# Nanobody recognition of a DUF2384 domain-containing protein

The target was a bacterial DUF2384 domain-containing protein.

Target sequence: MTFAQKKASISFLQGLRENGIISPRLFAEQFRVDLETLADLAHVPPEAISHVPESELLQDYMRNAASVISTLLESSDLDIERAITWFRHAPLIELGGATAEHYVSQGKTASVHGYVLTLAAGATG

Starting nanobody, numbered sequentially rather than by an antibody scheme: EVQLVESGGGLVQPGGSLTLSCAASGSTIGIIIMAWYRQAPGKKRELVAGITTSGFTRYMDSVKGRFTISRDNAKNSVYLQMNSLRAEDTAVYYCAAESVRGLDFTDYWGQGTLVTVSS

Predicted complex (target, then binder):
Amino acid sequence: MTFAQKKASISFLQGLRENGIISPRLFAEQFRVDLETLADLAHVPPEAISHVPESELLQDYMRNAASVISTLLESSDLDIERAITWFRHAPLIELGGATAEHYVSQGKTASVHGYVLTLAAGATG
Amino acid sequence: EVQLVESGGGLVQPGGSLTLSCAASGSTIGIIIMAWYRQAPGKKRELVAGITTSGFTRYMDSVKGRFTISRDNAKNSVYLQMNSLRAEDTAVYYCAAESVRGLDFTDYWGQGTLVTVSS
């Protein structure tokens, strides 16, 4: 892990926050999802995005998803674009073939973190 | 390894239609994006249309409403339906796939298929 990797991670996390919380709008922009999809992933009704952006369920999902991206940026050579693409689209074969996005939505963030760290250990020399 | 084989190119008159096909074979489990690019003589290769494994599509502005990308997951194939063809659509069309294994991204390219739009 380099200063550049840590700086990229901090900058990414800062870019998601507004008024002391993670902004659903900024999150959706960075993760390239629409707000209806974000609501589904976080298990909240769509109107909660605008009415209760601080809700615990919504903030927990966004925090957990952002933490996986942060781990990727700090532990690998991926830039932000490829980290987001990986999170949303890469099949995690060793975990059952679904995406990190799916597993985080299902409360399995710890498994995704462990998987990322295992992959990064094989990639660092 | 992934191999991509394009077909469906040819000569067509302005206003006509063509369907391009691309079949992926080999280690296809990690493919996350398939796309069509094109390159006209003297121009840079440019993205025409792309589709993700979840079915999300994107198009370059000049082909929106005329071209449709689709995929058949069972056949590991992607298609480009090209309608209302114009002379400026003349190019070699390349199928491309982006694959990921672990944290490693790899791009694969087909050999290209020529589309000529001429009266």
């Amino acid at each position: 892990m380099t200063f550049a990797q840590k700086k990229a991670s901090i900058s990414f996390l800062q870019g998601l926050r507004e008024n002391g919380i993670i902004s659903p709008r900024l999150f959706a922009e960075q993760f390239r999802v629409d707000l209806e999809t974000l609501a589904d992933l976080a298990h909240v009704p769509p109107e909660a995005i605008s009415h209760v952006p601080e809700s615990e369920l919504l903030q927990d999902y966004m925090r957990n998803a952002a933490s996986v991206i942060s781990t990727l940026l700090e532990s690998s050579d991926l830039d932000i674009e490829r980290a987001i693409t990986w999170f949303r689209h890469a099949p995690l074969i060793e975990l059952g073939g679904a995406t990190a996005e799916h597993y985080v939505s299902q409360g399995k963030t710890a498994s995704v973190h462990g998987y990322v760290l295992t992959l990064a250990a094989g990639a660092t020399g | 390894e992934v191999q991509l084989v394009e077909s469906g190119g040819g000569l067509v008159q302005p206003g006509g239609s063509l369907t391009l096909s691309c079949a992926a074979s080999g280690s296809t489990i990690g493919i996350i994006i398939m796309a069509w690019y094109r390159q006209a003589p003297g121009k840079k290769r440019e993205l025409v249309a792309g589709i993700t494994t979840s079915g999300f599509t994107r198009y370059m502005d000049s082909v929106k409403g005329r071209f449709t990308i689709s995929r058949d997951n069972a056949k590991n194939s992607v298609y480009l339906q090209m309608n209302s063809l114009r002379a400026e659509d003349t190019a070699v069309y390349y199928c491309a796939a982006e694959s990921v294994r672990g944290l490693d991204f790899t791009d694969y390219w087909g050999q290209g298929t020529l589309v000529t739009v001429s009266s």

All structures and effects described here were computed, and none was confirmed by experiment.

## CDR3 and its surroundings

The first design made the replacements F56G/S99V, in CDR2 and CDR3, where neither original residue consistently touched the target. It was expected to help and became the template, the best design so far and the basis for further changes. Neither new residue made lasting contact, leaving the gain unexplained.

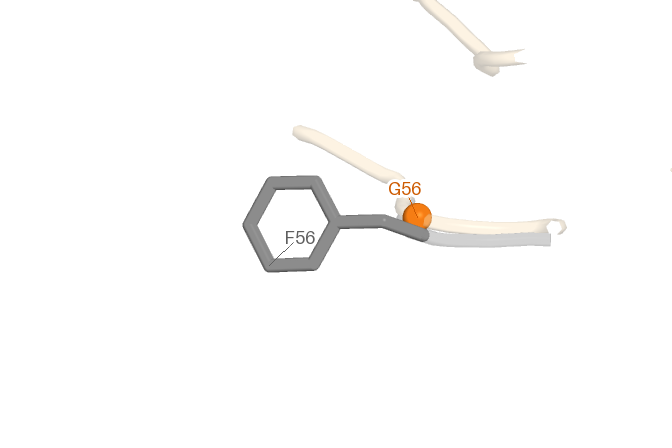
F56G is shown with no target residue near enough to draw; close-ups use gray for old side chains, orange for new ones and blue for target residues. These views use one predicted model apiece and draw its polar contacts as dashes; a bond that most other predictions lack is treated as absent in the text.

E98S/L103I altered a glutamate that formed a salt bridge with target R82 and a leucine that lay against target W86, L119 and A120. The pair was expected to hurt. I103 kept the leucine's partners, but S98 lost the bridge. Elsewhere, binder D107 paired with R82, and binder I29 left target I93. The missing charge or the different branching at 103 could have been responsible.

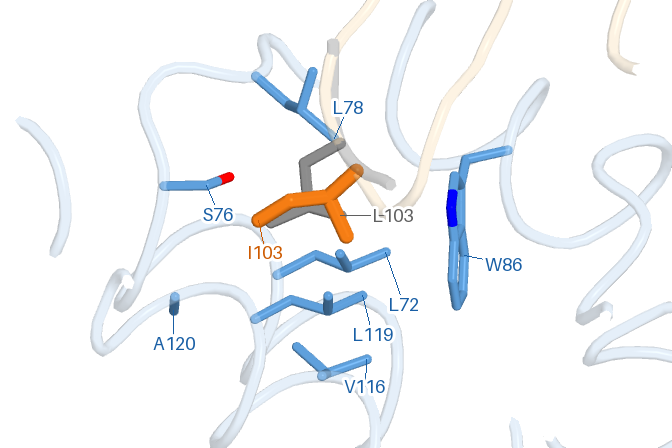
L103I is shown with target W86, L119 and A120.

R58K/V99A changed two residues without regular partners on the target. Little difference was expected, and the template was kept. K58 and A99 also stayed out of contact, which probably explained the tolerance.

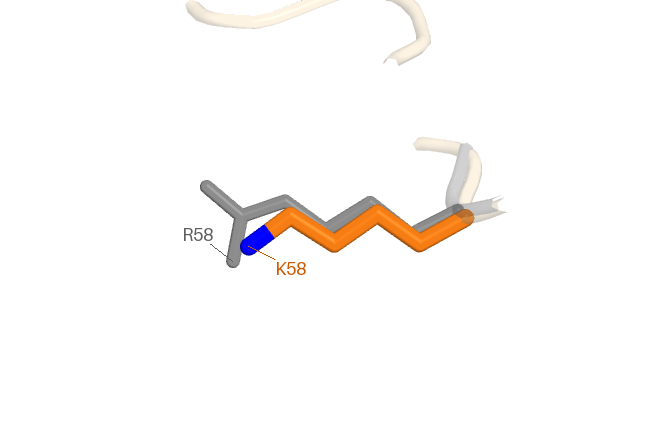
R58K is shown with no target residue within drawing distance.

In L103I/F105Y, the leucine changed together with a phenylalanine that rested against target L78, R82 and W86. This design was expected to hurt severely. The nanobody could not be placed reliably, so its new contacts were unknown. Altered branching or an added hydroxyl may have fitted this largely nonpolar patch poorly.

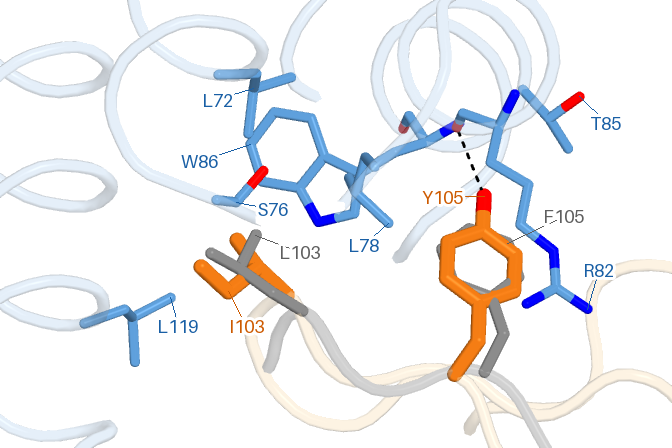
L103I/F105Y is shown among target L78, R82, W86 and L119.

G102S/L103V shortened the same leucine and replaced the glycine whose backbone hydrogen-bonded to target W86. These replacements were also expected to hurt greatly, and no dependable binding geometry emerged. Serine might have restricted a backbone shape available to glycine, while valine offered less reach than leucine.

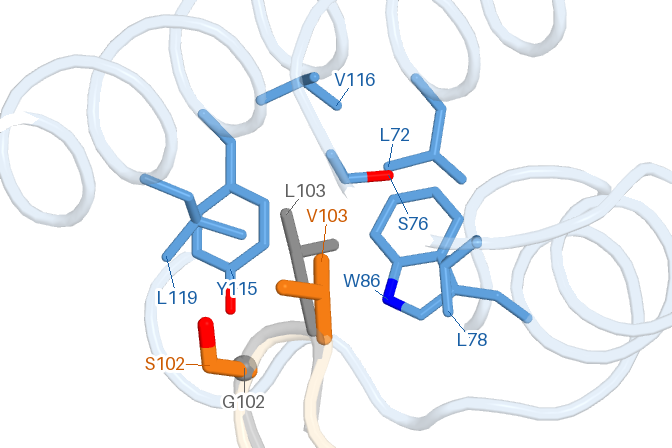
G102S/L103V is shown near target L72, W86 and L119.

## The surface around target H89

I32K/T52N replaced residues in CDR1 and CDR2 that both leaned on target H89. It was expected to hurt substantially. The complex was too uncertain to interpret, although burying a lysine charge or an asparagine amide without a suitable partner could have been costly.

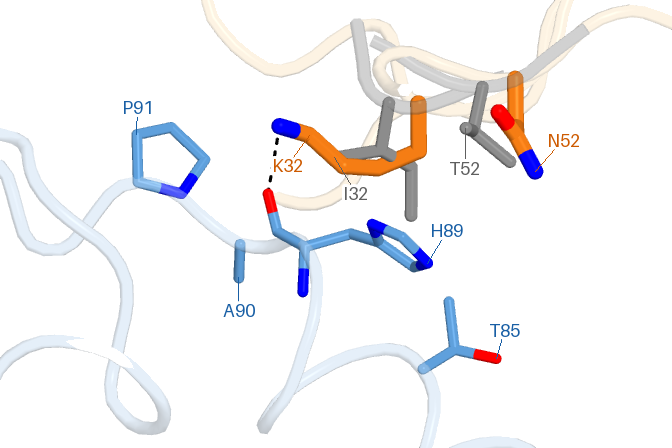
I32K/T52N is shown with target T85, H89, A90 and P91.

T53Q/L103H changed a threonine that grazed target H89 and the leucine beside target W86, L119 and A120. Together they were expected to hurt badly. No trustworthy arrangement was found. A polar histidine plausibly suited the leucine's hydrophobic surroundings poorly, but Q53 may also have contributed.

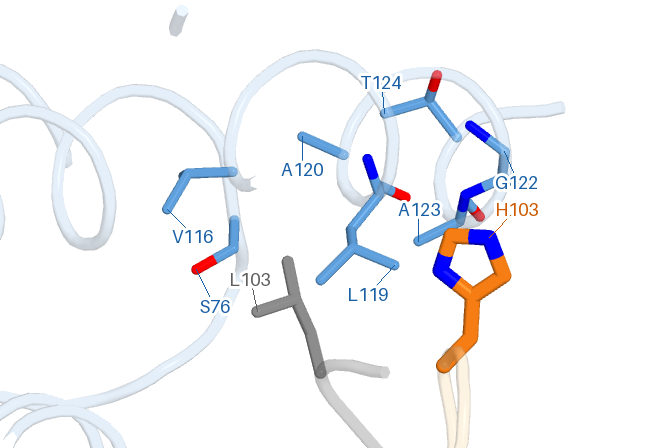
L103H, overlaid on the template's pose, is shown near target V116, L119 and A120.

S54D/R58K exchanged a serine at the edge of target H89 and an arginine with no persistent contact. The design was expected to help, and both replacements entered the template. D54 formed a salt bridge with target R88, while K58 remained unengaged. The new charge pair was the likelier cause, especially as R58K had already appeared in a neutral design, though S54D was never tested alone.

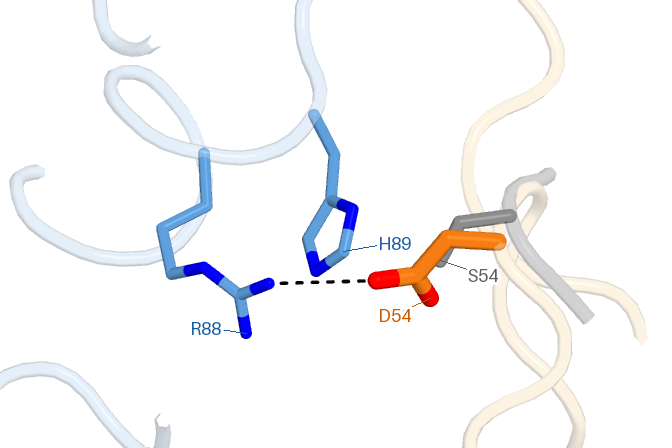
S54D is shown beside target R88 and H89.

G30I/E98L put hydrophobic side chains in place of a glycine that brushed target P91 and the glutamate paired with target R82. The combination was expected to hurt. I30 settled against target P91 and I93, but L98 only skimmed target R82 and T85. The added packing apparently failed to repay the lost salt bridge, consistent with the earlier design containing E98S.

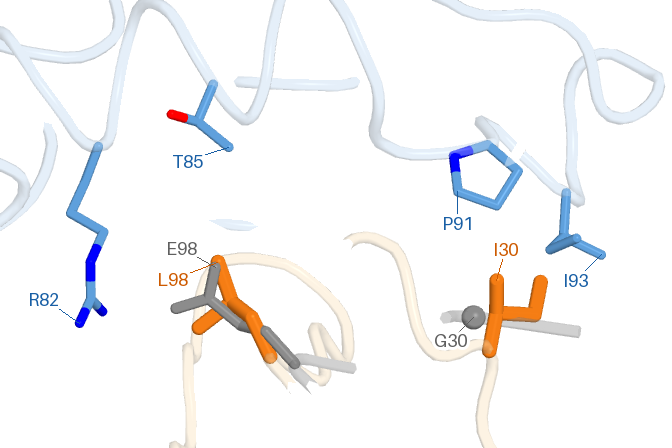
G30I/E98L is shown with target R82, T85, P91 and I93.

## The CDR2 and CDR3 contact patches

T52R/L103Y enlarged both the threonine against target H89 and the leucine against target W86, L119 and A120. This was expected to hurt considerably. R52 still met H89, but the bridge from binder D54 to target R88 disappeared, perhaps disturbed by the added positive charge. Y103 contacted target L72, S76, L78 and L119, and hydrogen-bonded to target S75 and the backbone of V116, while giving up W86 and A120. New hydrogen bonds thus did not guarantee a better predicted interface.

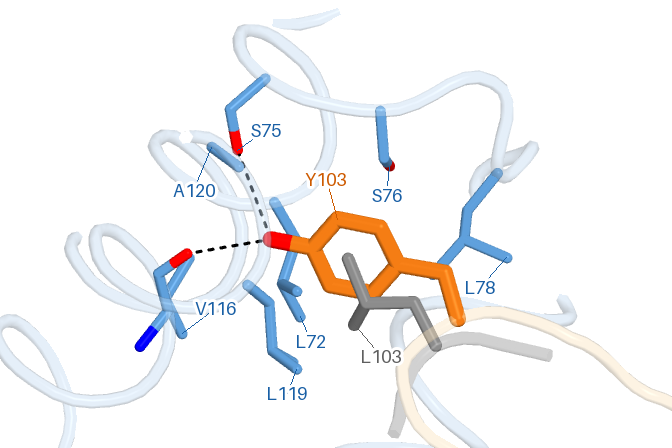
L103Y is shown among target L72, S75, S76, L78, V116 and L119.

D54T/R101Y replaced the aspartate paired with target R88 and a CDR3 arginine that had no stable partner. It was expected to hurt. T54 made only glancing contact with target H89, and Y101 found no partner, pointing to the lost salt bridge as the probable cost.

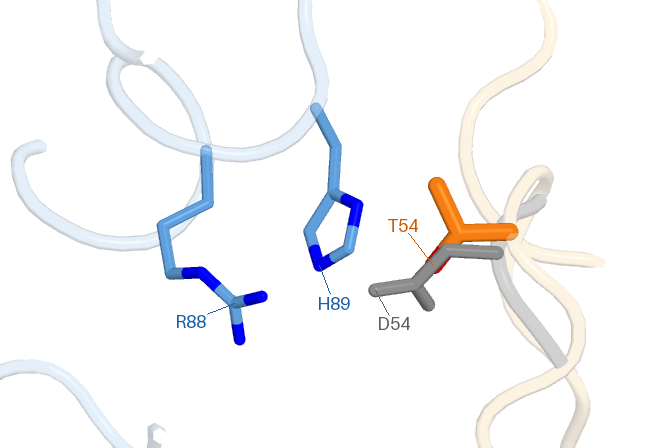
D54T is shown next to target R88 and H89.

G102L/F105E changed the glycine bonded to target W86 and the phenylalanine that, in this template, covered target L78, R82, T85 and W86. The pair was expected to hurt sharply, and the nanobody's position became unresolved. Leucine may have crowded the loop, while glutamate, despite the nearby R82, was probably a poor substitute for a broad aromatic ring.

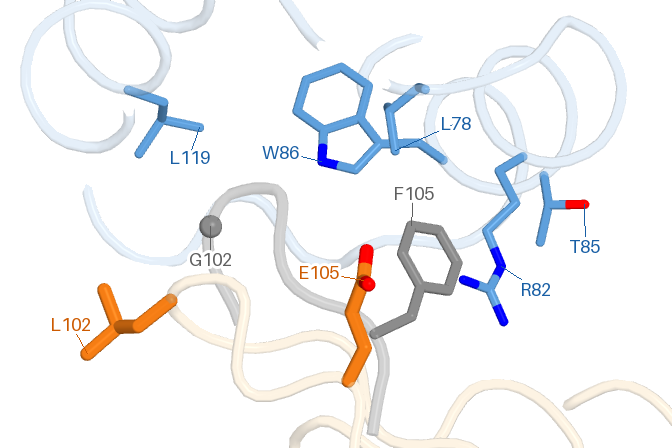
G102L/F105E, overlaid on the template's pose, is shown with target L78, R82, T85 and W86.

## The loops facing target T85 to I93

I32L/D54T altered the isoleucine against target H89 and the aspartate bridging to target R88. This design was expected to hurt, although it added contacts. L32 reached target T85, H89 and A90, and T54 rested on H89. Binder I33 also met T85, binder T53 hydrogen-bonded to H89, and binder D107 paired with target R82. As in the other D54T design, losing the R88 bridge was a plausible cause.

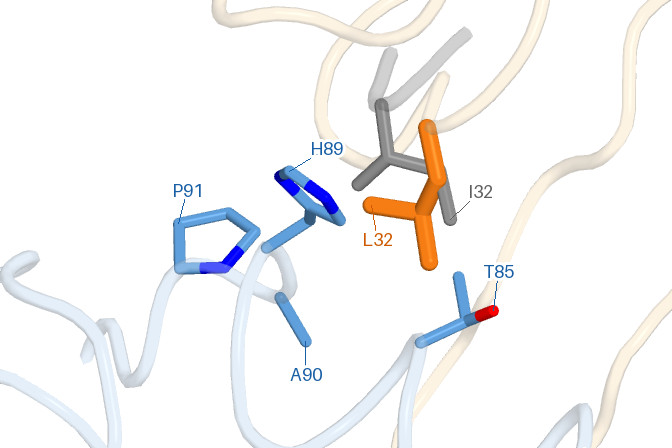
I32L is shown with target T85, H89, A90 and P91.

I29F/I32V replaced isoleucines that touched target I93 and H89, respectively. It was expected neither to help nor to hurt, so the template stood. Both positions kept their partners, while F29 added target P91, V32 added target T85, and binder D107 bridged to target R82. These contacts did not explain the absence of a gain.

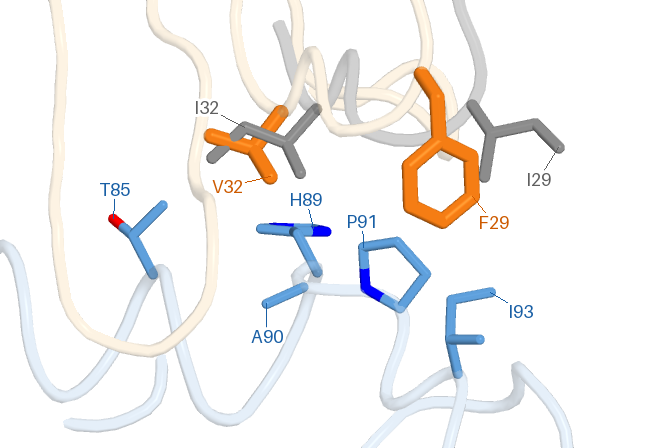
I29F/I32V is shown alongside target T85, H89, P91 and I93.

T52Y/L103V enlarged the residue against target H89 and shortened the one against target W86, L119 and A120. The exchange was expected to hurt. Y52 retained H89, whereas V103 traded all the leucine's partners for target L72, suggesting that valine was too short to span the patch.

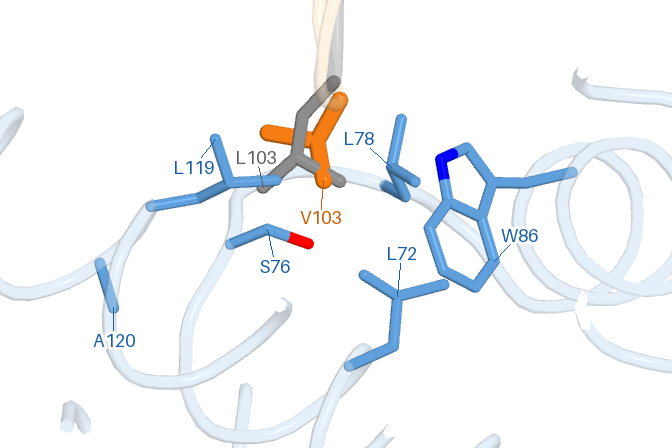
L103V is shown with target L72, W86, L119 and A120.

T52Y/T53M changed neighbouring threonines, the first resting on target H89 and the second only brushing it. No appreciable effect was expected, and neither replacement was kept. Y52 stayed against H89, and M53 had no lasting contact. Tyrosine therefore seemed tolerable at 52, making L103V the likelier liability in the preceding design.

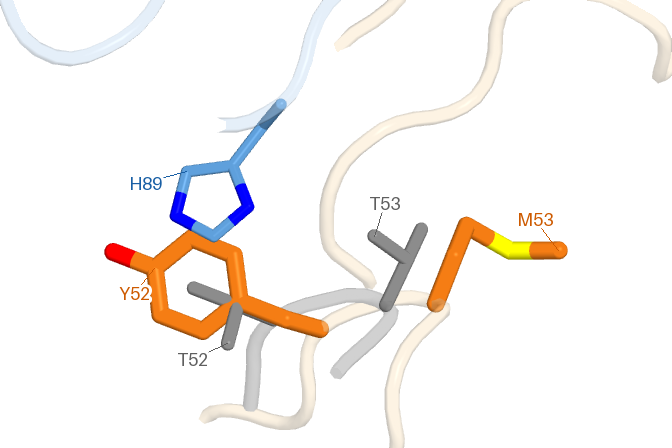
T52Y/T53M is shown beside target H89.

I32V/T53S trimmed the isoleucine against target H89 and the threonine at its edge. The design was expected to help and became the template. V32 contacted target T85, H89 and A90, while S53 still grazed H89. Binder I33 gained contact with T85, and binder D107 paired with target R82. The smaller side chains may have let the loops seat better. However, I32V had been neutral alongside I29F, and similar contacts had arisen without a net benefit, so neither replacement could take sole credit.

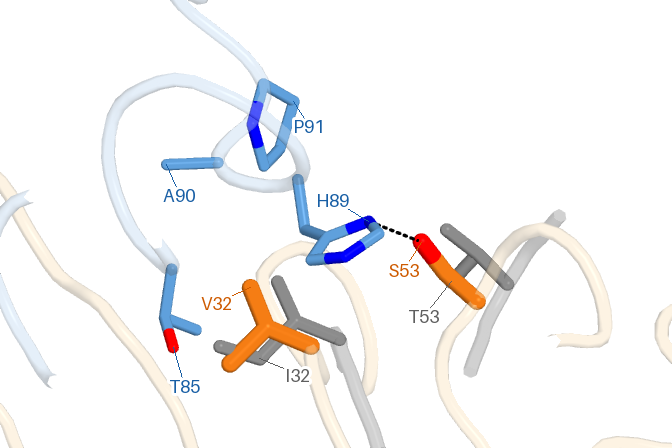
I32V/T53S is shown with target T85, H89, A90 and P91.

I33N/T52V replaced the isoleucine now touching target T85 and the threonine against target H89. It was expected to hurt and was set aside. V52 kept H89, but N33 lost T85, and binder V32 lost target A90. The polar asparagine may have loosened CDR1 packing, although removing the hydroxyl at 52 could also have mattered.

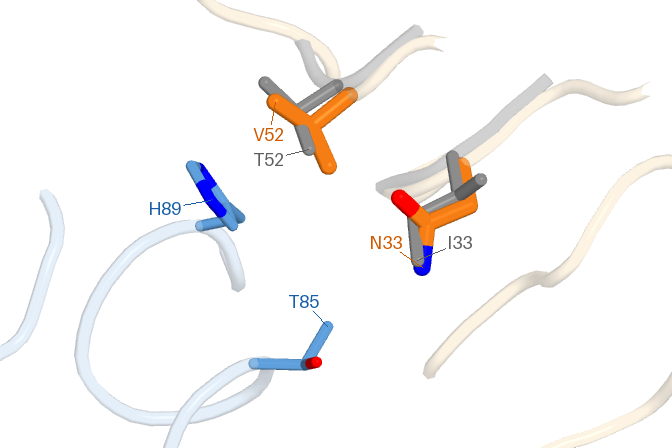
I33N/T52V is shown near target T85 and H89.

## The interface as a whole

The best design carried I32V/T53S/S54D/F56G/R58K/S99V. Together these replacements were expected to help greatly relative to the starting nanobody, and the interface was predicted with confidence.

Final sequence: EVQLVESGGGLVQPGGSLTLSCAASGSTIGIVIMAWYRQAPGKKRELVAGITSDGGTKYMDSVKGRFTISRDNAKNSVYLQMNSLRAEDTAVYYCAAEVVRGLDFTDYWGQGTLVTVSS

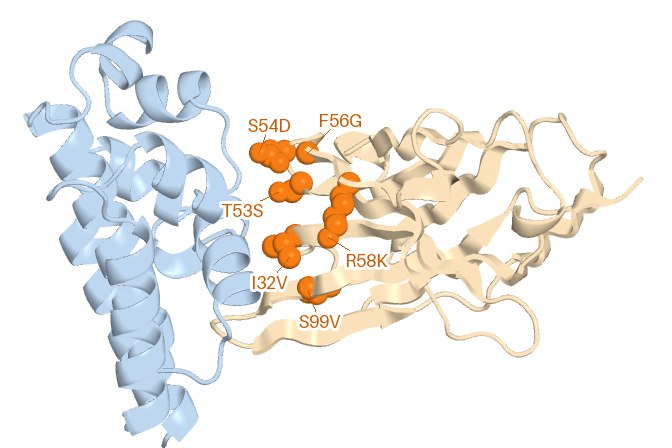
The final complex is shown with the target in pale blue, the nanobody in pale orange and side chains that differ from the start as orange spheres.

The predictions favored a closely fitted, hydrophobic CDR3 segment: glycine at 102 with its backbone bonded to target W86, leucine at 103 against target W86, L119 and A120, and phenylalanine at 105 across target L78, R82, T85 and W86. Every design that altered this segment was expected to hurt, even with conservative replacements, although each carried two changes.

They also favored acidic partners for the target's arginines, with binder D54 facing R88 and binder E98 facing R82. Binder D107 joined the latter pair but did not appear to substitute for E98. Aliphatic binder residues covered the adjoining surface: I29 against target I93, V32 against T85, H89 and A90, I33 against T85, and V100 against A90. Binder position 52 accepted threonine or tyrosine beside target H89.

The changes to avoid, as far as paired replacements could show, were removing the acids at 54 or 98, adding a side chain at 102, reshaping 103 or 105, placing positive charge at 32 or 52, and making 33 polar. Extra contacts alone were a poor guide to predicted binding.